An arginine on a helix of ribosome-binding factor A is the most distinctive residue of this target site, as it is hydrogen-bonded to the backbone of two loops of the starting nanobody, CDR1 and CDR2. All structures and outcomes described here are computed, and none is measured.

Target sequence: MNDSRRQNKVAEAIAHQAGEFLVRYVRGGGALITVTHADIAPDLKQVTIFVSVLPKTLEEKTLKALKRLRTDFHDYLKAKTVLRNVPTVDFAIDLGEHNRQRIDELTRKDITRGDSYTRKP

Starting nanobody: QVQLVESGGGLVQAGGSLRLSCAASGRSVSRLNVAWFRQAPGKEREFVAAVNILDTTTYADSVKGRFTISRDNAKNTVFLQMNSLKPEDTAVYYCAATSLSGPLTSPESYDYWGQGTQVTVSS

Structure prediction before any mutation:
């Protein structure tokens, strides 16, 4: 397995654990928080968890709360994974998902006005 | 290990005000869901108010508009400001906390409990 593929697999595992962590520790706060991906540094010492937040008005408040939980998530990873050295954790808003959500909203509004049932819910 | 210590209870006339404090140690209140419950003699413990980790507040219908829960991270303390007190508010008030998500109005959701502070409202 080359280093790029190993990095991707570690990043995917961490993103999965971040999703479980948010369900267990954060869900129910009035915001829908979705982990979209994680980026891990090539040396595997740092990871950034990217999230999308709905509604957008709760985005800043939610990110601030997640940053307060960085140490808790780091400890969670130590308990839930076999990684010898758990990377330093940070959280960030997924700006690509942010733009995609805006596009989806405009498309959904157009589809709603046109009333197409060919799209699944 | 989280420890919670309530204070600020006492005797007050109906219509009066009290502020309860819940001082936490062992973990920052900014990383906890914190709630107040109360228990009158012969009754089950009932939910009063909660503040979750996103600073969203929830109140029992019986106290809405009269009570305010707040968090002071610098003092590592959660407060319950109780205004327009009624004799029906007489109870032992308990602070409770958990780092877990879940139904915050249920006592079973909370891992840590204080010893309680008595509030007595005379008519």
């Amino acid at each position: 397995m080359n280093d790029s593929r190993r990095q991707n697999k570690v990043a995917e595992a961490i993103a999965h654990q971040a999703g479980e962590f948010l369900v267990r520790y954060v869900r129910g706060g009035g915001a829908l928080i979705t982990v979209t991906h994680a980026d891990i540094a090539p040396d595997l010492k740092q990871v950034t968890i990217f999230v999308s937040v709905l509604p957008k008005t709760l985005e800043e408040k939610t990110l601030k709360a997640l940053k307060r939980l960085r140490t808790d998530f780091h400890d969670y990873l130590k308990a839930k994974t076999v990684l010898r050295n758990v990377p330093t954790v940070d959280f960030a808003i997924d700006l690509g998902e942010h733009n995609r959500q805006r596009i989806d909203e405009l498309t959904r509004k157009d589809i709603t006005r046109g009333d197409s049932y060919t799209r699944k819910p | 290990q989280v420890q919670l210590v309530e204070s600020g209870g006492g005797l007050v006339q109906a219509g009066g005000s009290l502020r309860l404090s819940c001082a936490a140690s062992g973990r920052s209140v900014s990383r906890l869901n914190v709630a107040w419950f109360r228990q009158a003699p012969g009754k089950e413990r009932e939910f009063v108010a909660a503040v979750n980790i996103l600073d969203t507040t929830t109140y029992a219908d019986s106290v809405k508009g009269r009570f305010t829960i707040s968090r002071d991270n610098a003092k590592n303390t959660v407060f319950l400001q109780m205004n327009s007190l009624k004799p029906e508010d007489t109870a032992v008030y308990y602070c409770a906390a958990t780092s877990l998500s879940g139904p915050l109005t249920s006592p079973e959701s909370y891992d840590y409990w204080g010893q309680g502070t008595q509030v007595t409202v005379s008519s």

Numbering is sequential along each chain, not by an antibody scheme. Residues belong to the binder unless marked as the target's. Each design mutates the incumbent, the best design so far, and is compared with it.

## Design 1: L100F

L100F enlarges a CDR3 leucine that rests against target R24 and Y25. Computed binding goes down. The model no longer places the nanobody reliably, so no contacts explain the loss, and the starting design remains the incumbent.

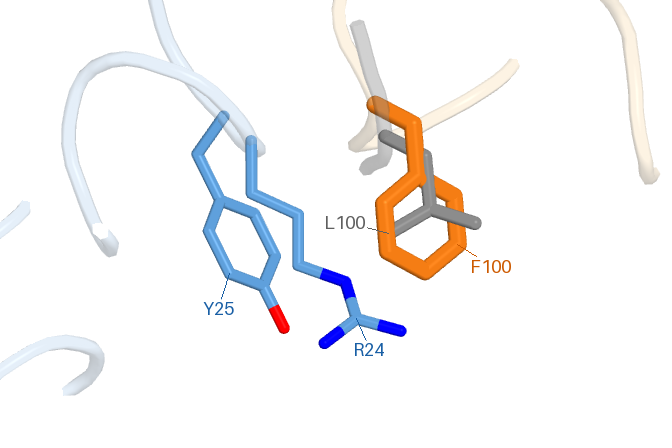
L100F beside target R24 and Y25, with the old side chain gray, the new one orange and target residues blue. Only one of the repeated predictions is pictured each time, with dashes for its possible hydrogen bonds; the text follows the consensus of the predictions, so the two can differ.

## Design 2: R31E

R31E reverses the charge of a CDR1 arginine that lies against target R68, L69 and D72 and forms a salt bridge with the last. The mutation is expected to reduce affinity. No dependable complex emerges, probably because glutamate replaces attraction to target D72 with repulsion.

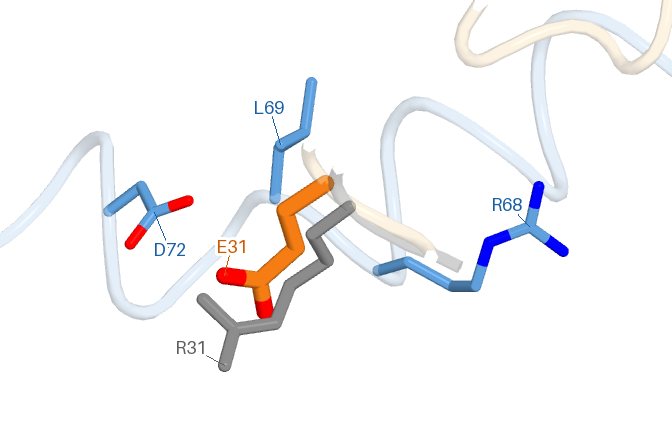
R31E with target R68, L69 and D72.

## Design 3: I53M and S101E

I53M alters a CDR2 residue that touches target L69 and hydrogen-bonds through its backbone to target R68. S101E replaces a CDR3 serine that hydrogen-bonds to the backbone of target V23 and R24 and touches target Y25. The pair scores far below the incumbent, and its placement is uncertain. Glutamate cannot donate hydrogen bonds as serine does, but either mutation could be responsible.

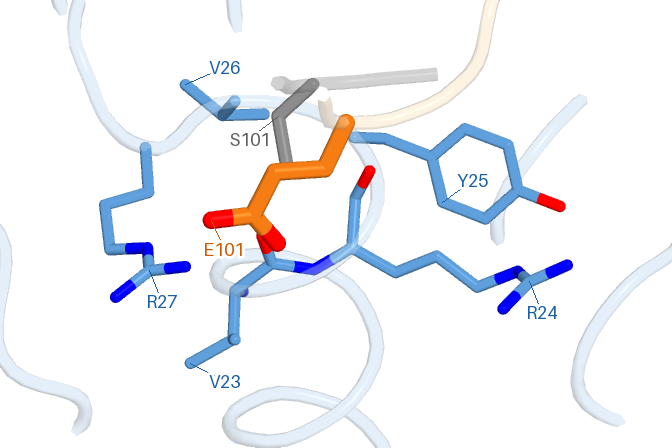
S101E laid onto the earlier pose, with target V23 to R27.

## Design 4: T56L

In CDR2, T56L removes a threonine that hydrogen-bonds to the backbone of target G29. Computed binding goes up sharply, and this design becomes the incumbent. L56 now sits against target L58, while L54 loses contact with target G29. A nonpolar contact between leucines appears to be worth more here than a hydrogen bond for which water can compete.

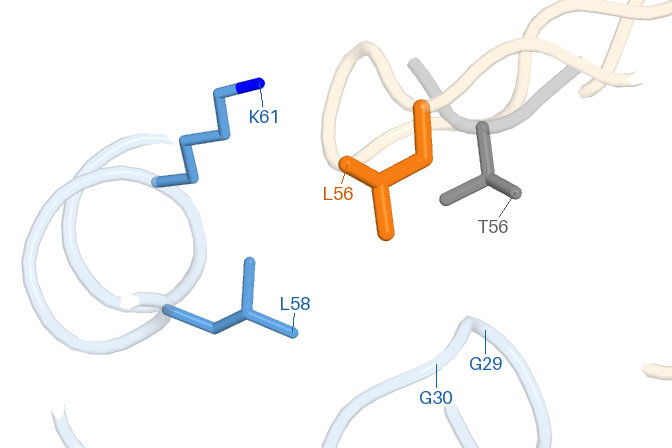
T56L with target G29, G30, L58 and K61.

## Design 5: R27Y and L56Y

R27Y replaces a CDR1 arginine salt-bridged to target D72, and L56Y replaces the leucine touching target L58. By the model, the result is far less likely to bind and has no well-defined pose. Lost charge pairing or the bulk of tyrosine could each contribute.

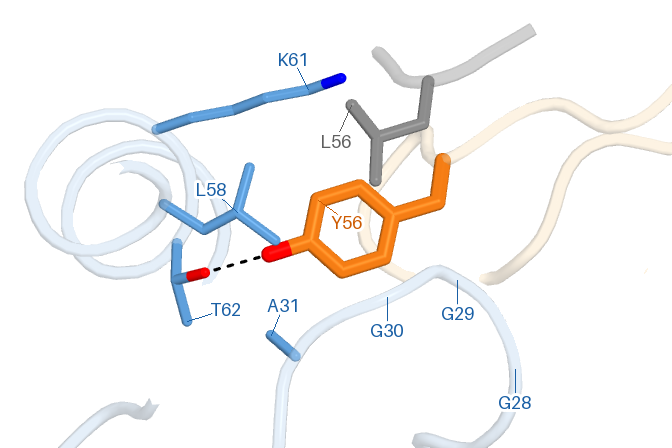
L56Y with target G28 to A31, L58, K61 and T62.

## Design 6: L56T and L104V

L56T returns threonine to the position facing target L58, while L104V shortens a CDR3 residue with no stable target contact. This is expected to reduce affinity greatly. T56 regains its hydrogen bond to target G29, N52 loses its own to that residue, and V104 makes no lasting contact. In light of design 4, losing L56 is the likelier cause.

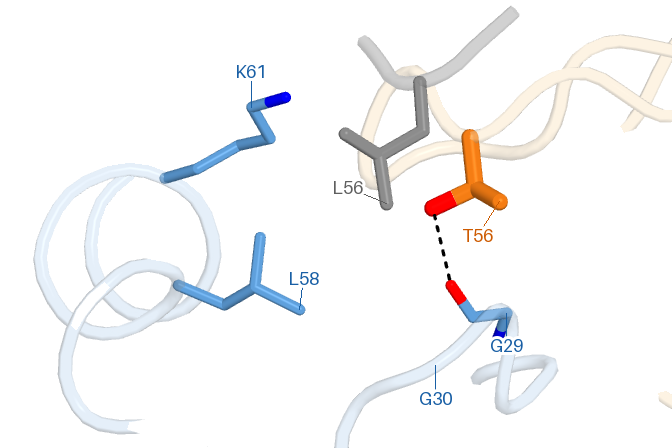
L56T with target G29, G30, L58 and K61.

## Design 7: S99P

S99P puts proline in place of a CDR3 serine that only grazes target Y25. The design scores below the incumbent. Proline makes the same marginal contact, so the contacts do not explain the drop.

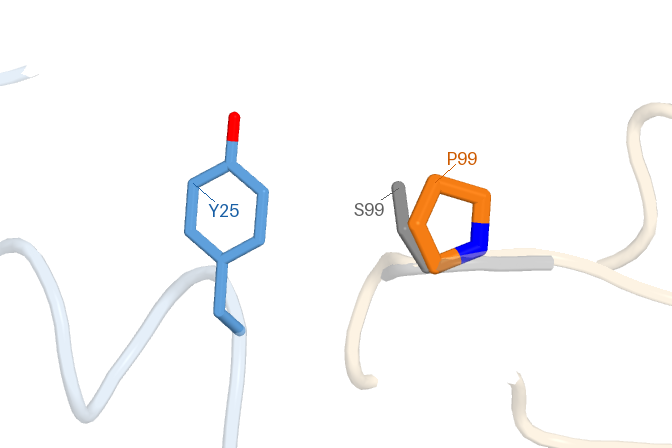
S99P beside target Y25.

## Design 8: S30D and L100F

S30D adds a negative charge at a CDR1 position that leans on target R68 and hydrogen-bonds to it through the backbone. L100F again enlarges the residue against target R24 and Y25. Together they are expected to enhance affinity, and both are carried forward. D30 keeps the serine's contacts and adds a salt bridge to target R68, while F100 keeps the leucine's partners. The bridge is a plausible reason, since L100F alone was unfavorable, but that was on a different background and S30D is not tested alone.

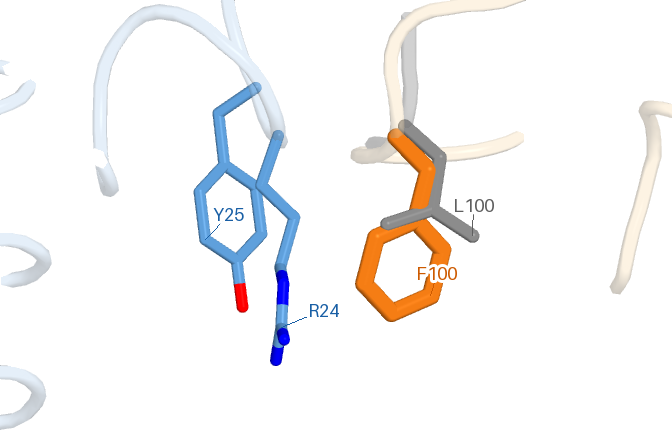
L100F with target R24 and Y25.

## Design 9: S101I

S101I removes the hydroxyl of a serine that hydrogen-bonds to the backbone of target V23 and R24 and now touches target Y25 and R27. Computed binding goes down steeply, and the model finds no reliable pose. The site seems to need a small hydrogen-bond donor close to the target backbone.

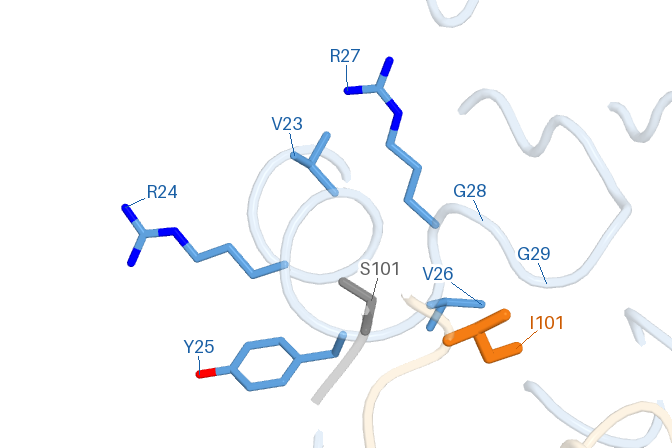
S101I with target V23 to G29.

## Design 10: N52D and S99P

N52D changes a CDR2 asparagine hydrogen-bonded to the backbone of target G29, and S99P changes the serine against target Y25. The design scores about level with the incumbent, which is retained. Both new residues only brush those partners, and S101 loses contact with target Y25. The contacts do not show why these losses are tolerated.

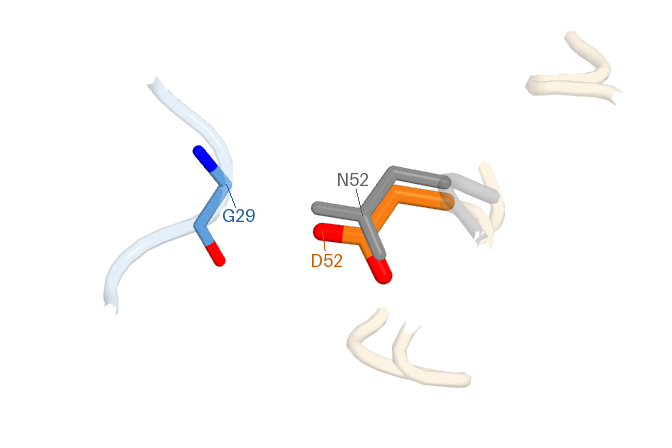
N52D beside target G29.

## Design 11: I53V and F100L

I53V trims a residue that touches target V26 and hydrogen-bonds to target R68, while F100L restores leucine against target R24 and Y25. The model rates the pair much less likely to bind. V53 keeps the backbone hydrogen bond but loses target V26, and L100 keeps both partners. S101 loses target Y25, while R31 gains packing against target D72. Smaller side chains may fill the interface less well, though their separate effects are unknown.

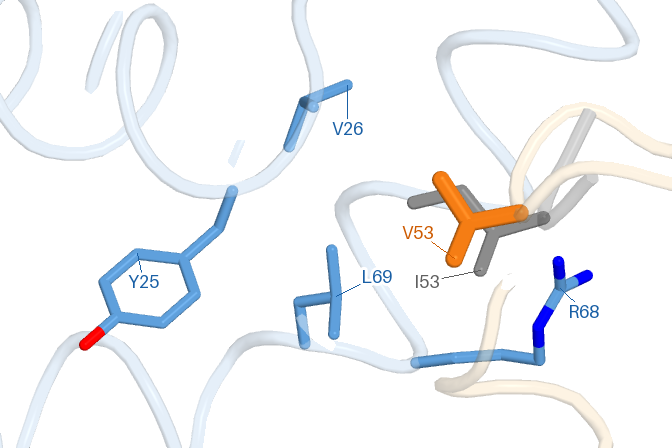
I53V with target Y25, V26, R68 and L69.

## Design 12: D30N and R31Y

D30N and R31Y neutralize the CDR1 residues salt-bridged to target R68 and D72, respectively. Computed binding goes far down, leaving no trustworthy pose. Neither new side chain can form a salt bridge, which suggests that charge pairing matters at one or both positions.

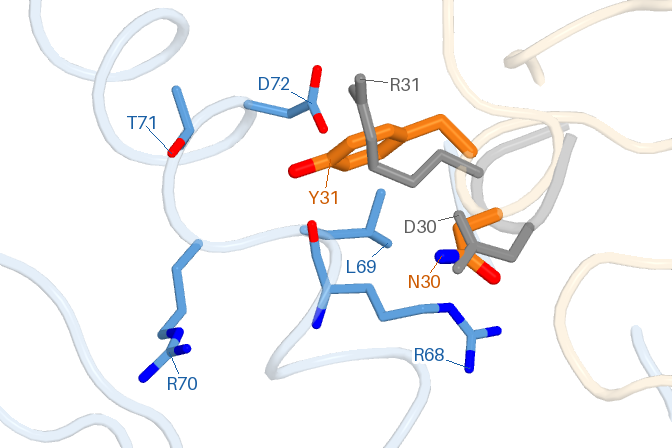
R31Y and D30N laid onto the earlier pose, with target R68 to D72.

## Design 13: I53Y and F100Y

I53Y places a ring where isoleucine meets target V26 and R68, and F100Y adds a hydroxyl to the ring against target R24 and Y25. The design scores far below the incumbent. Its orientation is unresolved, so crowding at position 53 and added polarity at position 100 are only possible explanations.

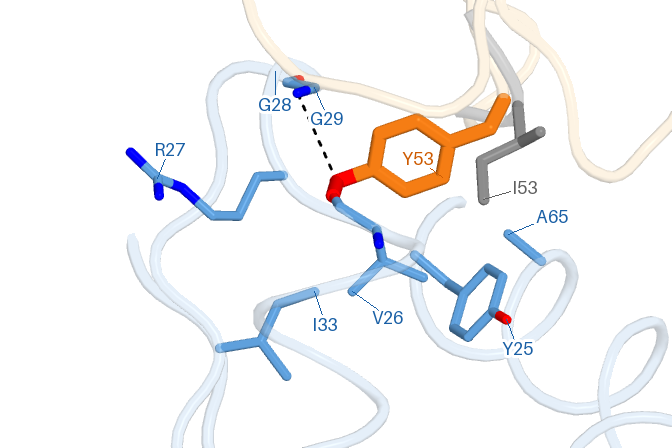
I53Y with target Y25 to G29, I33 and A65.

## Design 14: S99F and S101I

S99F replaces the serine touching target Y25, and S101I replaces the one hydrogen-bonded to target V23 and R24. The combination is expected to reduce affinity severely, and the model cannot settle on a complex. S101I behaves this way alone, so it probably suffices to explain the result.

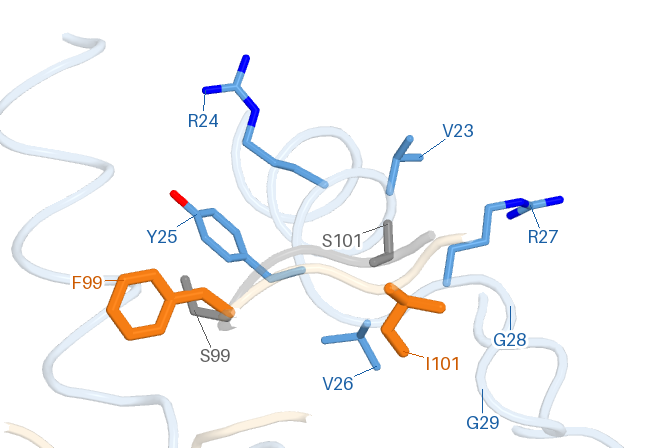
S101I and S99F laid onto the earlier pose, with target V23 to G29.

## Design 15: L56F and S99F

L56F and S99F introduce phenylalanines at positions touching target L58 and Y25, respectively. Binding is far less likely, by the model. Both rings keep those partners and F56 also reaches target G29 and G30, but N52 loses its hydrogen bond to target G29. F56 may crowd this glycine-rich loop, although S99F could share the cost.

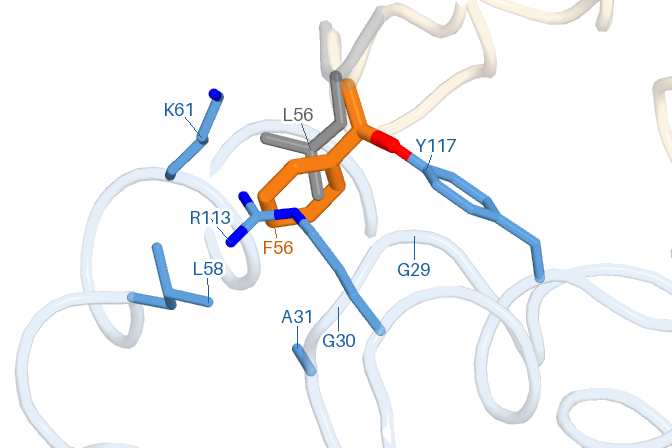
L56F with the old binder laid onto the new pose, near target G29 to A31, L58, K61 and Y117.

## Design 16: D55E and Y110L

D55E lengthens a CDR2 acid that skims target K61, and Y110L changes a CDR3 residue without a persistent target contact. The design scores above the incumbent and replaces it. E55 only lightly touches target K61 and R68. S101 gains contact with target V26 as I53 loses it, and S99 loses target Y25. The longer acid may better approach the two positive charges, but the contacts give no clear explanation and neither mutation is isolated.

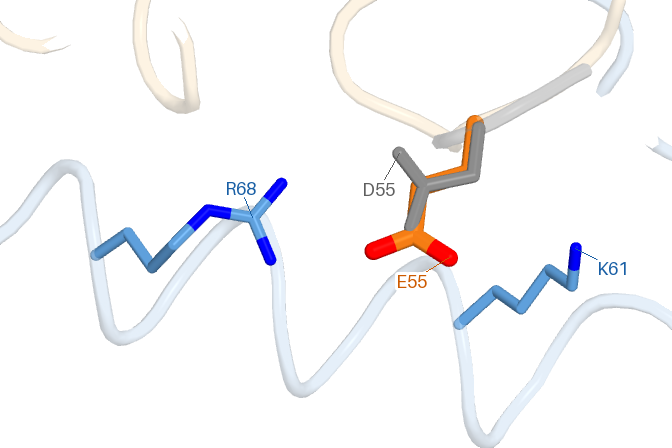
D55E with the old binder laid onto the new pose, near target K61 and R68.

## Design 17: D30S and L56T

D30S removes the acid paired with target R68, and L56T removes the leucine now lying against target L58 and Y117. Computed binding goes down by a wide margin. S30 keeps the backbone hydrogen bond without the salt bridge. T56 loses both nonpolar contacts and hydrogen-bonds to target G29 in place of N52. New contacts from L54 to target V26 and G29 apparently do not compensate, consistent with the earlier preference for L56.

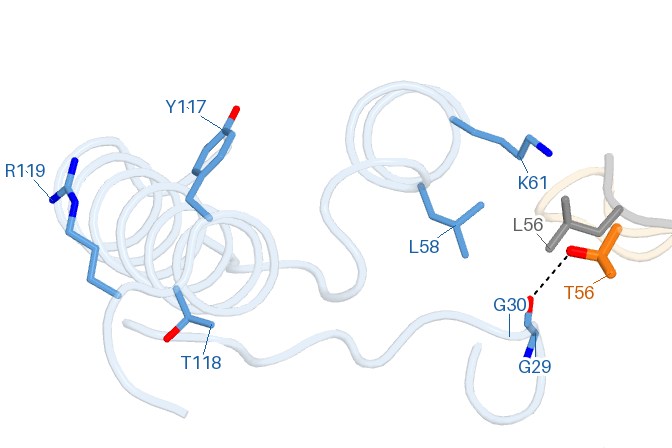
L56T with target G29, G30, L58, K61 and Y117 to R119.

## Design 18: T57Q and S101Y

T57Q alters a CDR2 residue at the edge of target Y117. S101Y replaces the serine that hydrogen-bonds to target V23 and R24 and touches target V26 and R27. The pair scores far below the incumbent, with no convincing placement. Tyrosine is probably too large for the serine's niche, though an effect of T57Q cannot be excluded.

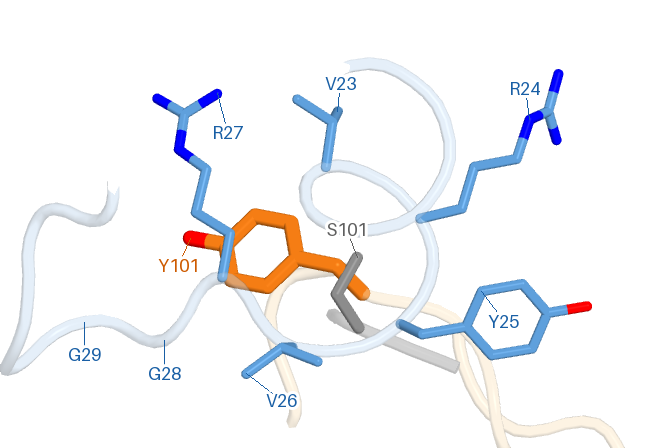
S101Y with target V23 to G29.

## The resulting complex

Design 16 is the best overall. It carries S30D, D55E, T56L, L100F and Y110L, scores far above the starting nanobody, and has a confidently predicted interface.

Final sequence: QVQLVESGGGLVQAGGSLRLSCAASGRSVDRLNVAWFRQAPGKEREFVAAVNILELTTYADSVKGRFTISRDNAKNTVFLQMNSLKPEDTAVYYCAATSFSGPLTSPESLDYWGQGTQVTVSS

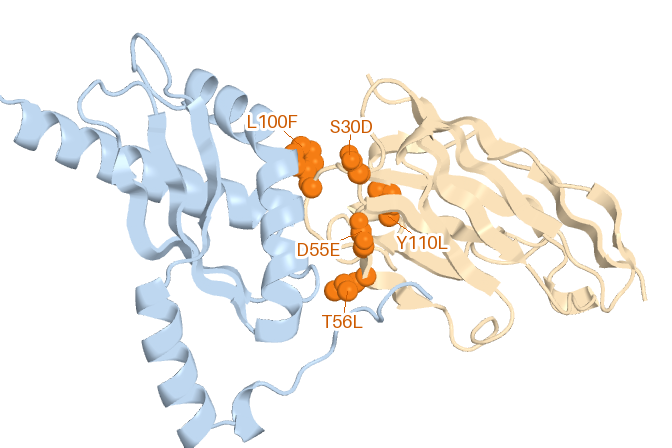
The final complex, with the target pale blue, the binder pale orange and side chains that differ from the start as orange spheres.

## What the target favors

In CDR1, the predictions favor charges complementary to the target helix: arginines at 27 and 31 for target D72, and probably an acid at 30 for target R68. In CDR2, they favor medium-sized nonpolar side chains, most clearly L56 against target L58 and Y117, and less certainly I53. In CDR3, they favor a small hydrogen-bond donor, S101, against the backbone of target V23 and R24. Beside it, a hydrophobic residue at 100 covers target R24 and Y25, though whether phenylalanine helps appears to depend on the rest of the binder.

The predictions argue against an acid at 31, threonine at 56 and bulky replacements for S101, and proline at 99 offers no gain. Aromatic rings at 53 or 56 and removal of the CDR1 charges also look unfavorable, although that evidence comes only from paired mutations.